The target is the bacterial DNA-invertase Hin: MRIGYARVSTQEQETRAQLDALSKAGVELIHEEKRSGAILRRPVLDKLLRNLKRGDTLVVYKLDRIARSLKHLLSIIERLQDRGADFESLTEHIDTNTPAGRLMLQMLGAFA

The starting binder is a nanobody, numbered sequentially along its chain: QVQLQESGGGLVQAGGSLRLSCAASRSFGGDVDLNWYRQPPGMQRELVATITSDGSTIYADSVKGRFTISRDRARNTVYLQMNSLKPEDTGVYYCNAFERHPALGETEVYWGQGTQVTVSS

Predicted structure:
């Protein structure tokens, strides 16, 4: 199943751009997290990551919607891999379902 | 689950009008945005018009003043009135819904099957 994660704000146009991109990418269910002042507090994302099943793909509009740093992103990817789930970022065109996407993440991991 | 069914597409001469309909298989239980998208030949799907749960409307620049989105809540139907049609308006038109469940933090995404609109010069 393709499951979306969106961080939403009061800026309606930016929120619409995320939802538009996710829906066109075949996402049927979107989990929304409201932006708050706390950088690391992501209860919706944490619950989503615990509940992902083997064969699911987590889809985000941009990498900065899910992670604040490369180290943080790689930890999220490791959690996905432990569950047999994949990751896709629409703007950066990263897709761990593909060999190219997996290679790109291995290269990014070498810099961390 | 919601099924969306479009109708009203067809062949029309430039300058003509069409009215598209999209019927939903049930009423929406929550906060819903209803959208019309189109996919021109050989191009990606693009947003044409939105009607939000509070009744606000938003249009792509290319259709402003020519297209009108509206909704009949009693019939669970959304419409797209397309006037002053141009050959550039040719494409497959899709109905789309975002049904929000704020208590769950979830949004469900539904697509119709599409209806062809062809505008001849």
């Amino acid at each position: 199943m393709r499951i979306g994660y969106a961080r939403v704000s009061t800026q309606e146009q930016e929120t619409r751009a995320q939802l538009d991109a996710l829906s066109k990418a075949g996402v049927e269910l979107i989990h929304e997290e409201k932006r708050s002042g706390a950088i690391l507090r992501r209860p919706v994302l944490d619950k989503l990551l615990r509940n992902l099943k083997r064969g699911d793909t987590l889809v985000v509009y941009k990498l900065d919607r899910i992670a604040r740093s490369l180290k943080h992103l790689l930890s999220i990817i490791e959690r996905l891999q432990d569950r047999g789930a994949d990751f896709e970022s629409l703007t950066e065109h990263i897709d761990t379902n593909t060999p190219a996407g997996r290679l790109m993440l291995q290269m990014l991991g070498a810099f961390a | 689950q919601v099924q969306l069914q479009e109708s009203g597409g067809g062949l029309v001469q430039a300058g003509g009008s069409l009215r598209l309909s999209c019927a939903a298989s049930r009423s929406f239980g929550g906060d819903v945005d209803l959208n019309w998208y189109r996919q021109p030949p050989g191009m990606q799907r693009e947003l044409v018009a939105t009607i939000t749960s509070d009744g606000s409307t938003i249009y792509a620049d290319s259709v402003k003043g020519r297209f009108t989105i509206s909704r009949d809540r009693a019939r669970n139907t959304v419409y797209l009135q397309m006037n002053s049609l141009k050959p550039e308006d040719t494409g497959v038109y899709y109905c789309n819904a975002f049904e929000r469940h704020p208590a769950l933090g979830e949004t469900e995404v539904y697509w119709g099957q599409g209806t062809q609109v062809t505008v001849s010069s």

The site spans a target helix bearing R16, L19, D20, S23 and K24, and a loop and strand running from V27 to E32. The binder's CDR3 pairs backbones with that stretch through G105, T107 and V109, while its D33, Y37, I58, F98 and W111 meet the helix. All structures and binding outcomes here are computed, not measured. Each design is made from, and compared with, the best design so far.

Is T52S with I58L deleterious to binding? No, the pair is predicted to be neutral. Leucine rests against target R16 as isoleucine does, and binder position 52 only grazes that arginine either way. Neither change is kept.

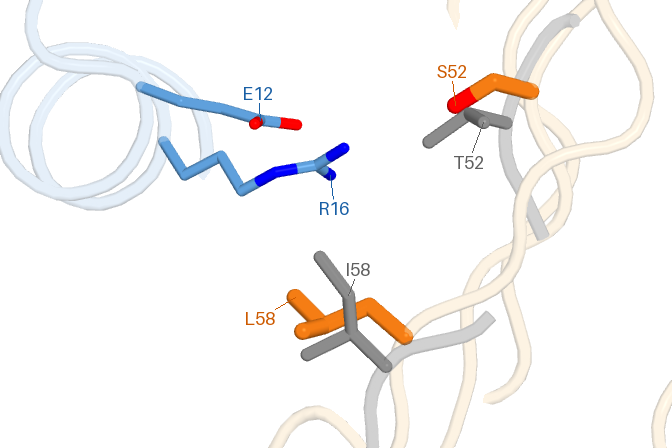
I58L and T52S near target E12 and R16, with old side chains gray, new ones orange and target residues blue. Only one of the repeated predictions is pictured each time, with dashes for its possible hydrogen bonds; the text counts only contacts that most of the models share.

In which direction does E108A shift affinity? Neither; predicted affinity is about unchanged. Glutamate and alanine both make only marginal contact with target E28 and L29, so there seems little to lose. The binder keeps E108.

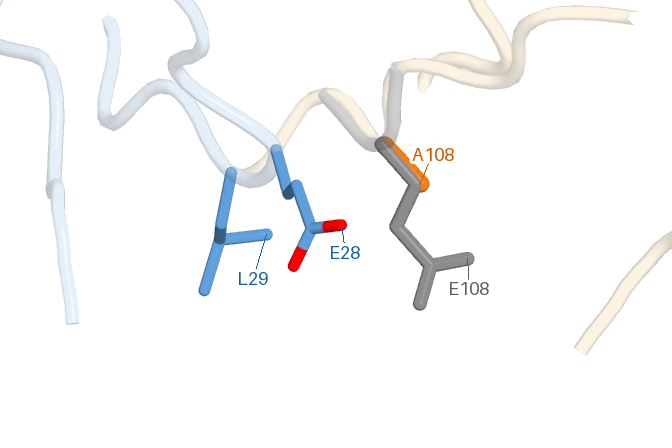
E108A beside target E28 and L29.

How would binding shift if the binder took on I58V and V109T? It is expected to weaken. Valine at 58 loses steady contact with target R16. Threonine at 109 gains a hydrogen bond to the backbone of target V27 but stops packing against E28 and I30. New contacts with target R16 elsewhere apparently do not compensate, and either change could be responsible.

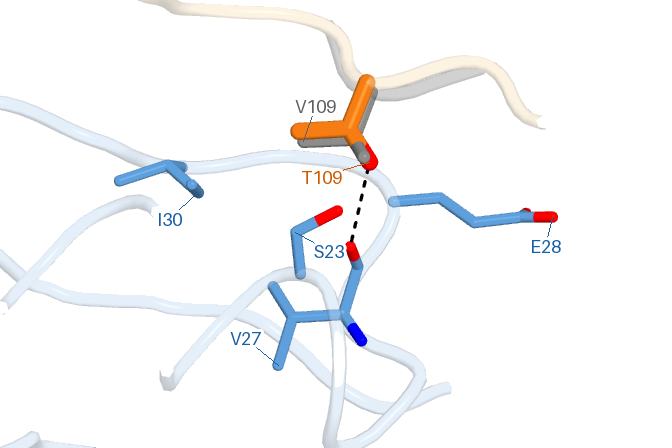
V109T among target S23, V27, E28 and I30.

Does E106D improve binding? No, it makes predicted binding worse. Aspartate still lies against target L29 but trades packing against H31 for a hydrogen bond to it, which suggests that the packing is worth more.

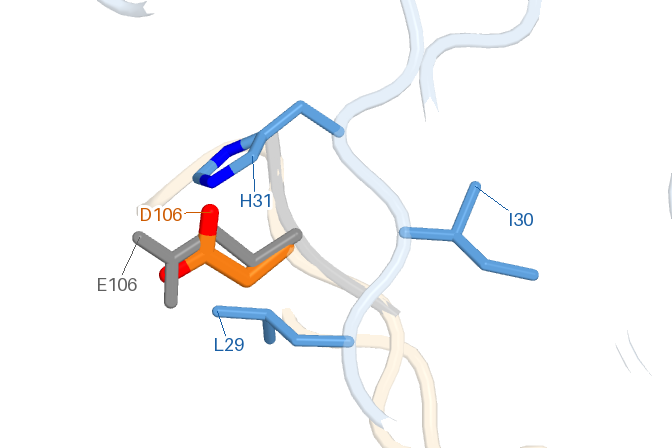
E106D beside target L29, I30 and H31.

What does T107N do to complex formation? It is predicted to be strongly disfavoured. Threonine pairs backbones with target I30 and hydrogen-bonds to E32; with asparagine, the binder cannot be placed reliably. Losing a beta-branched residue, well suited to an extended strand, may be the cause.

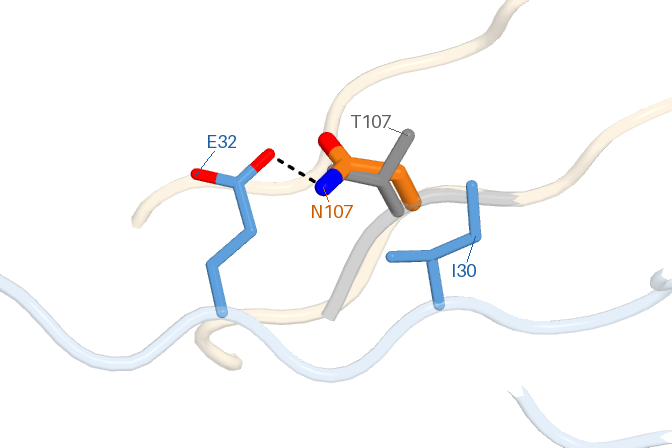
T107N beside target I30 and E32.

Is I58W with V109K deleterious to binding? Yes, severely so in the prediction. Binder I58 normally meets target R16, and V109 nestles among target S23, E28 and I30, but this design has no dependable bound arrangement. Either larger side chain might crowd its site.

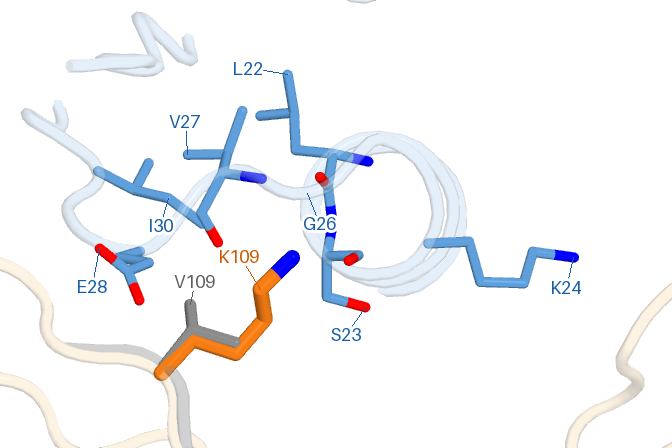
V109K, laid onto the earlier design's pose, near target S23, V27, E28 and I30.

In which direction do D33Q and T52D shift affinity? Neither; computed affinity stays about level. Neither new residue holds a target contact, and the salt bridges from binder D33 to target R16 and binder R100 to target E32 disappear. Those bridges seem dispensable. The starting sequence remains the best design so far.

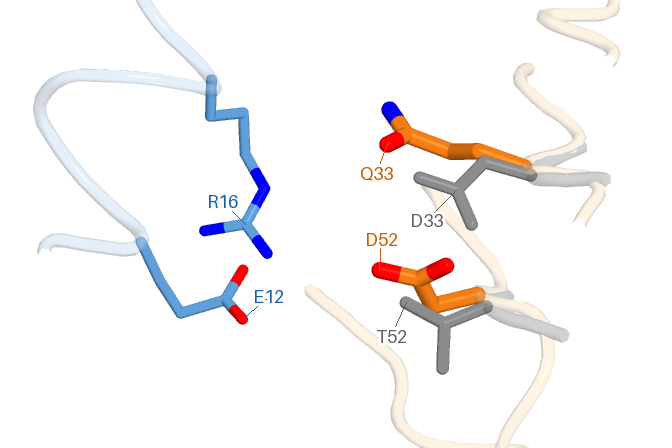
D33Q and T52D near target E12 and R16.

How would binding shift if the binder took on T107I? It is expected to strengthen, and the change is carried forward. Backbone pairing with target I30 survives, while the hydrogen bond to E32 gives way to packing against L19 and E32. Isoleucine plausibly preserves threonine's branched shape while offering the target leucine more nonpolar surface.

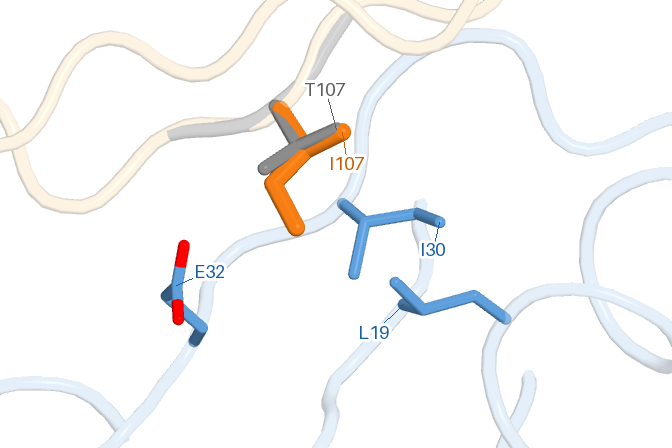
T107I among target L19, I30 and E32.

Does G105N with E108Y improve binding? Yes, predicted binding improves, and both changes are kept. Asparagine retains the backbone bond to target E32 and reaches V44. Tyrosine settles against target L29, which glutamate only brushes. Both add packing, so the credit cannot be assigned to either alone.

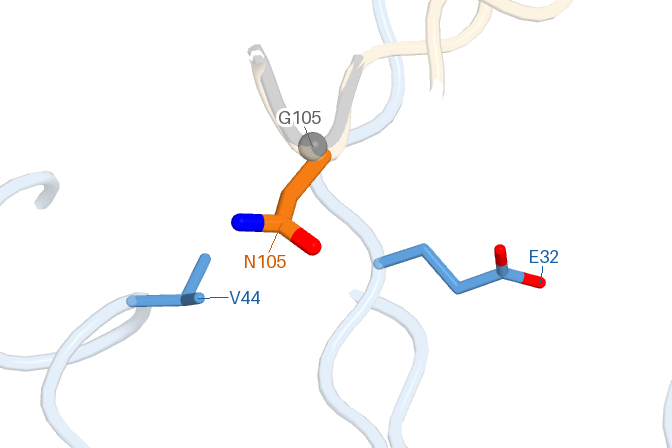
G105N beside target E32 and V44.

What does E106I do to complex formation? It is predicted to be essentially unaffected. Isoleucine covers target L29 and H31 as glutamate does, and binder I58 regains contact with target R16. Packing appears to matter more than charge at 106. The binder keeps E106.

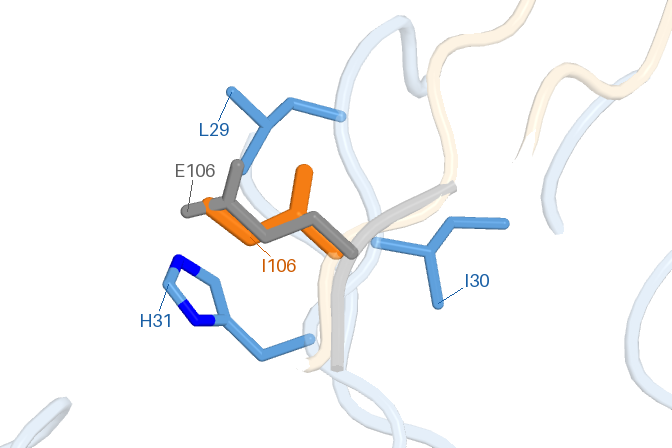
E106I beside target L29, I30 and H31.

Is V109D deleterious to binding? Yes, the predicted loss is large, and no reliable complex emerges. Valine fits against target S23, E28 and I30. Aspartate would probably pay to bury its charge there, close to an acidic target residue.

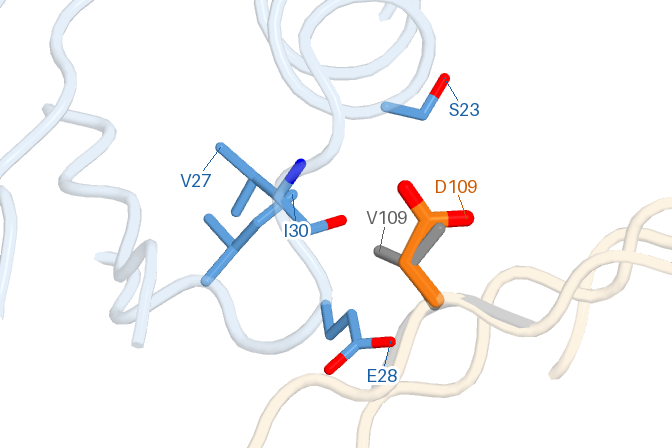
V109D, laid onto the earlier design's pose, near target S23, V27, E28 and I30.

In which direction do N105Q and I107R shift affinity? Downward; modelled affinity drops. Both positions keep their contacts, and arginine even adds a salt bridge to target E32, so the contacts do not explain the loss or show which change causes it.

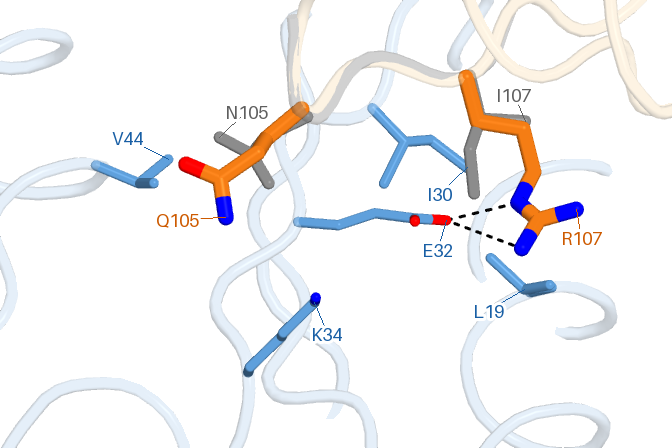
I107R and N105Q near target L19, I30, E32 and V44.

How would binding shift if the binder took on F98N? It is predicted to weaken. The ring's packing against target L19 and S23 is replaced by a hydrogen bond to S23. Although binder I58 picks up target R16, losing nonpolar cover on the helix probably costs more.

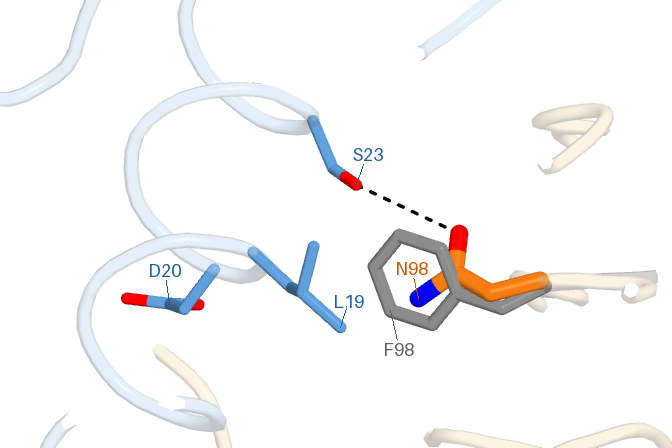
F98N beside target L19, D20 and S23.

Does I107W improve binding? No, computed binding is worse. Tryptophan keeps isoleucine's contacts, reaches target T15 and hydrogen-bonds to E32. These gains leave the decline unexplained, though the bulky ring may suit the paired strand less well.

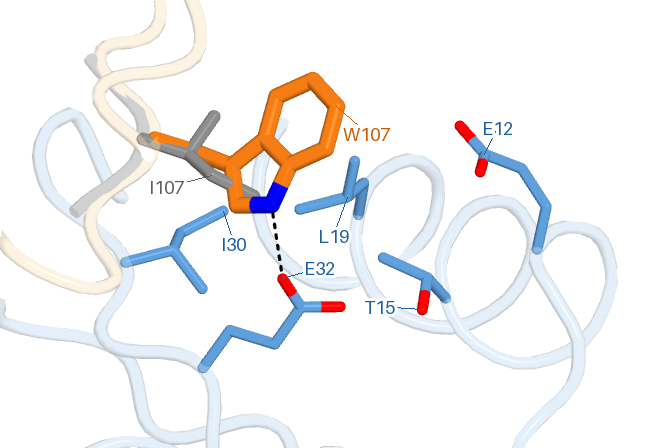
I107W among target T15, L19, I30 and E32.

What does T50R do to complex formation? The prediction leaves it about the same. Threonine scarcely meets target R16, whereas arginine lies against it and forms a salt bridge with target D20. Repulsion between the arginines may cancel the gain, and the change is not kept.

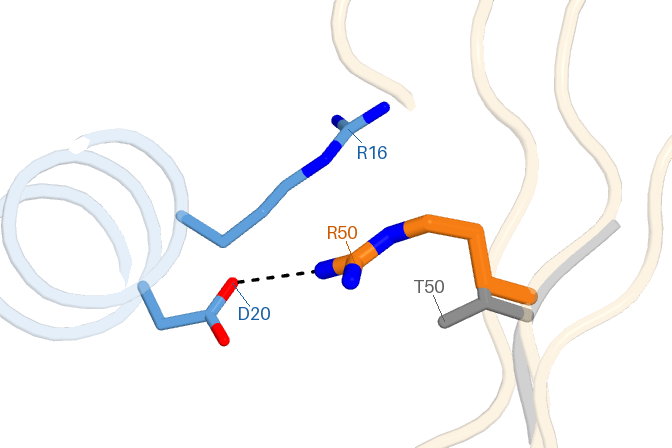
T50R beside target R16 and D20.

Is I107L with V109P deleterious to binding? Yes, it is predicted to be highly deleterious. Leucine retains isoleucine's contacts and adds packing against target I30. Proline touches target V27 and E28 but loses S23, I30 and the backbone bond to E28, while new hydrogen bonds form elsewhere. Proline's lack of an amide hydrogen makes it the likelier cause, though neither change is tried alone.

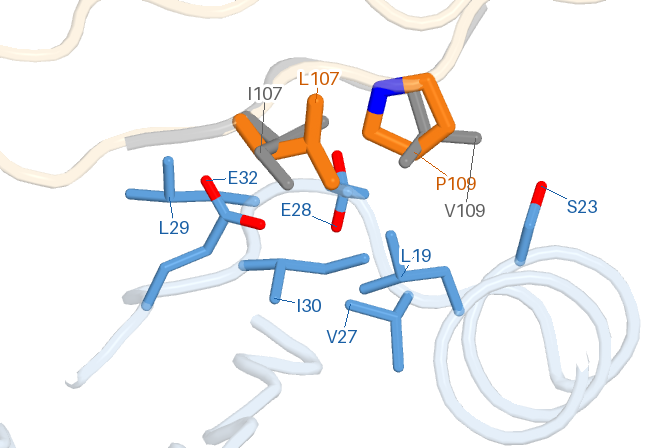
I107L and V109P near target L19, S23, V27, E28, I30 and E32.

In which direction does D33E shift affinity? Neither; expected affinity is roughly unchanged. In the best design so far, binder D33 only skims target R16, and the longer glutamate does no more. Aspartate stays.

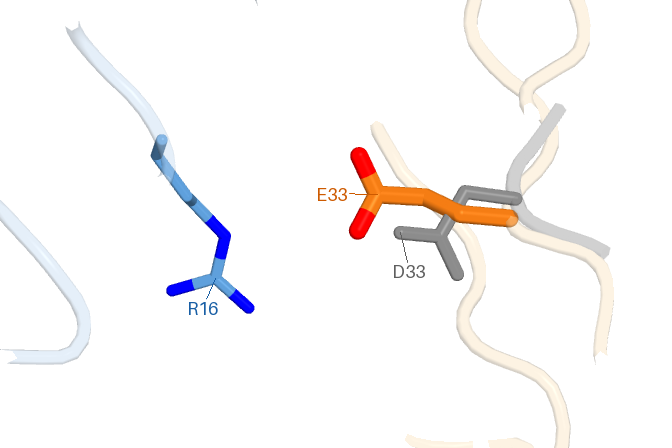
D33E near target R16.

How would binding shift if the binder took on F98W? It is predicted to strengthen, and the change is kept. Phenylalanine rests on target L19 and S23, whereas tryptophan spreads over R16, L19 and D20 and hydrogen-bonds to S23. Binder I58 also meets target R16 again. The indole seems to suit this partly polar helix face by combining a broad ring with a hydrogen-bond donor.

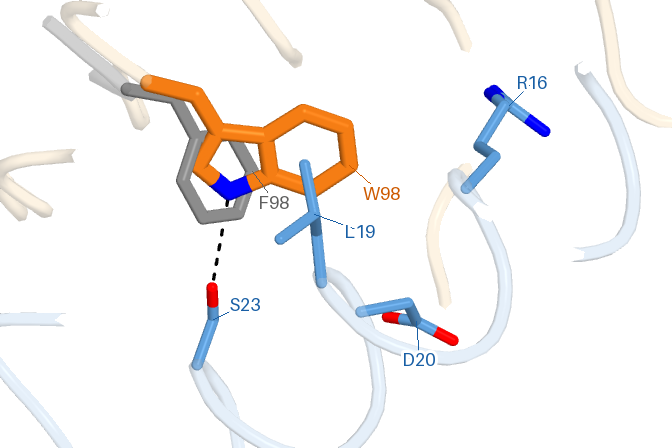
F98W among target R16, L19, D20 and S23.

The best design overall carries F98W, G105N, T107I and E108Y, and is predicted to bind far better than the start, with a confidently modelled interface: QVQLQESGGGLVQAGGSLRLSCAASRSFGGDVDLNWYRQPPGMQRELVATITSDGSTIYADSVKGRFTISRDRARNTVYLQMNSLKPEDTGVYYCNAWERHPALNEIYVYWGQGTQVTVSS

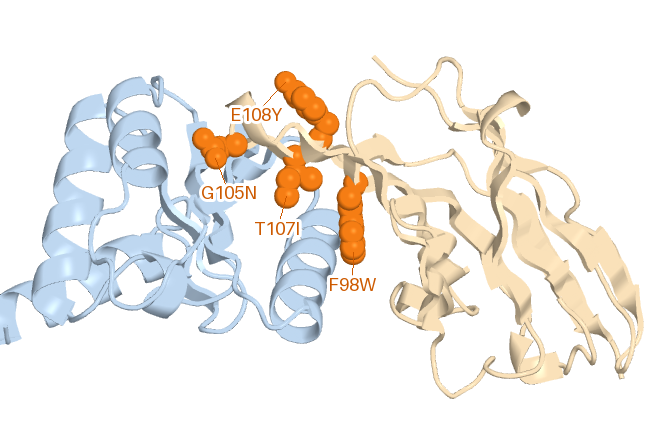
The final complex, with the target pale blue, the binder pale orange and side chains that differ from the start as orange spheres.

The predictions favour a binder whose positions 105, 107 and 109 pair backbones with target E32, I30 and E28. Compact, nonpolar, beta-branched side chains do best in this stretch: isoleucine at 107 and valine at 109. Binder position 106 appears to need packing against target L29 and H31, which glutamate or isoleucine supplies. Binder N105 and Y108 are favoured as a pair, reaching target V44 and L29. On the target helix, the preference is for a large aromatic at binder position 98, best of all tryptophan, accompanied by framework Y37 and W111.

The predictions argue against aspartate at binder positions 106 and 109, asparagine at 98 and 107, and tryptophan at 107. Designs with threonine, lysine or proline at 109 also fare worse, though each carries another change. The changes tried at 33, 50 and 52 offer little, and added salt bridges bring no predicted gain. This target seems to reward well-fitted packing around an intact backbone pairing.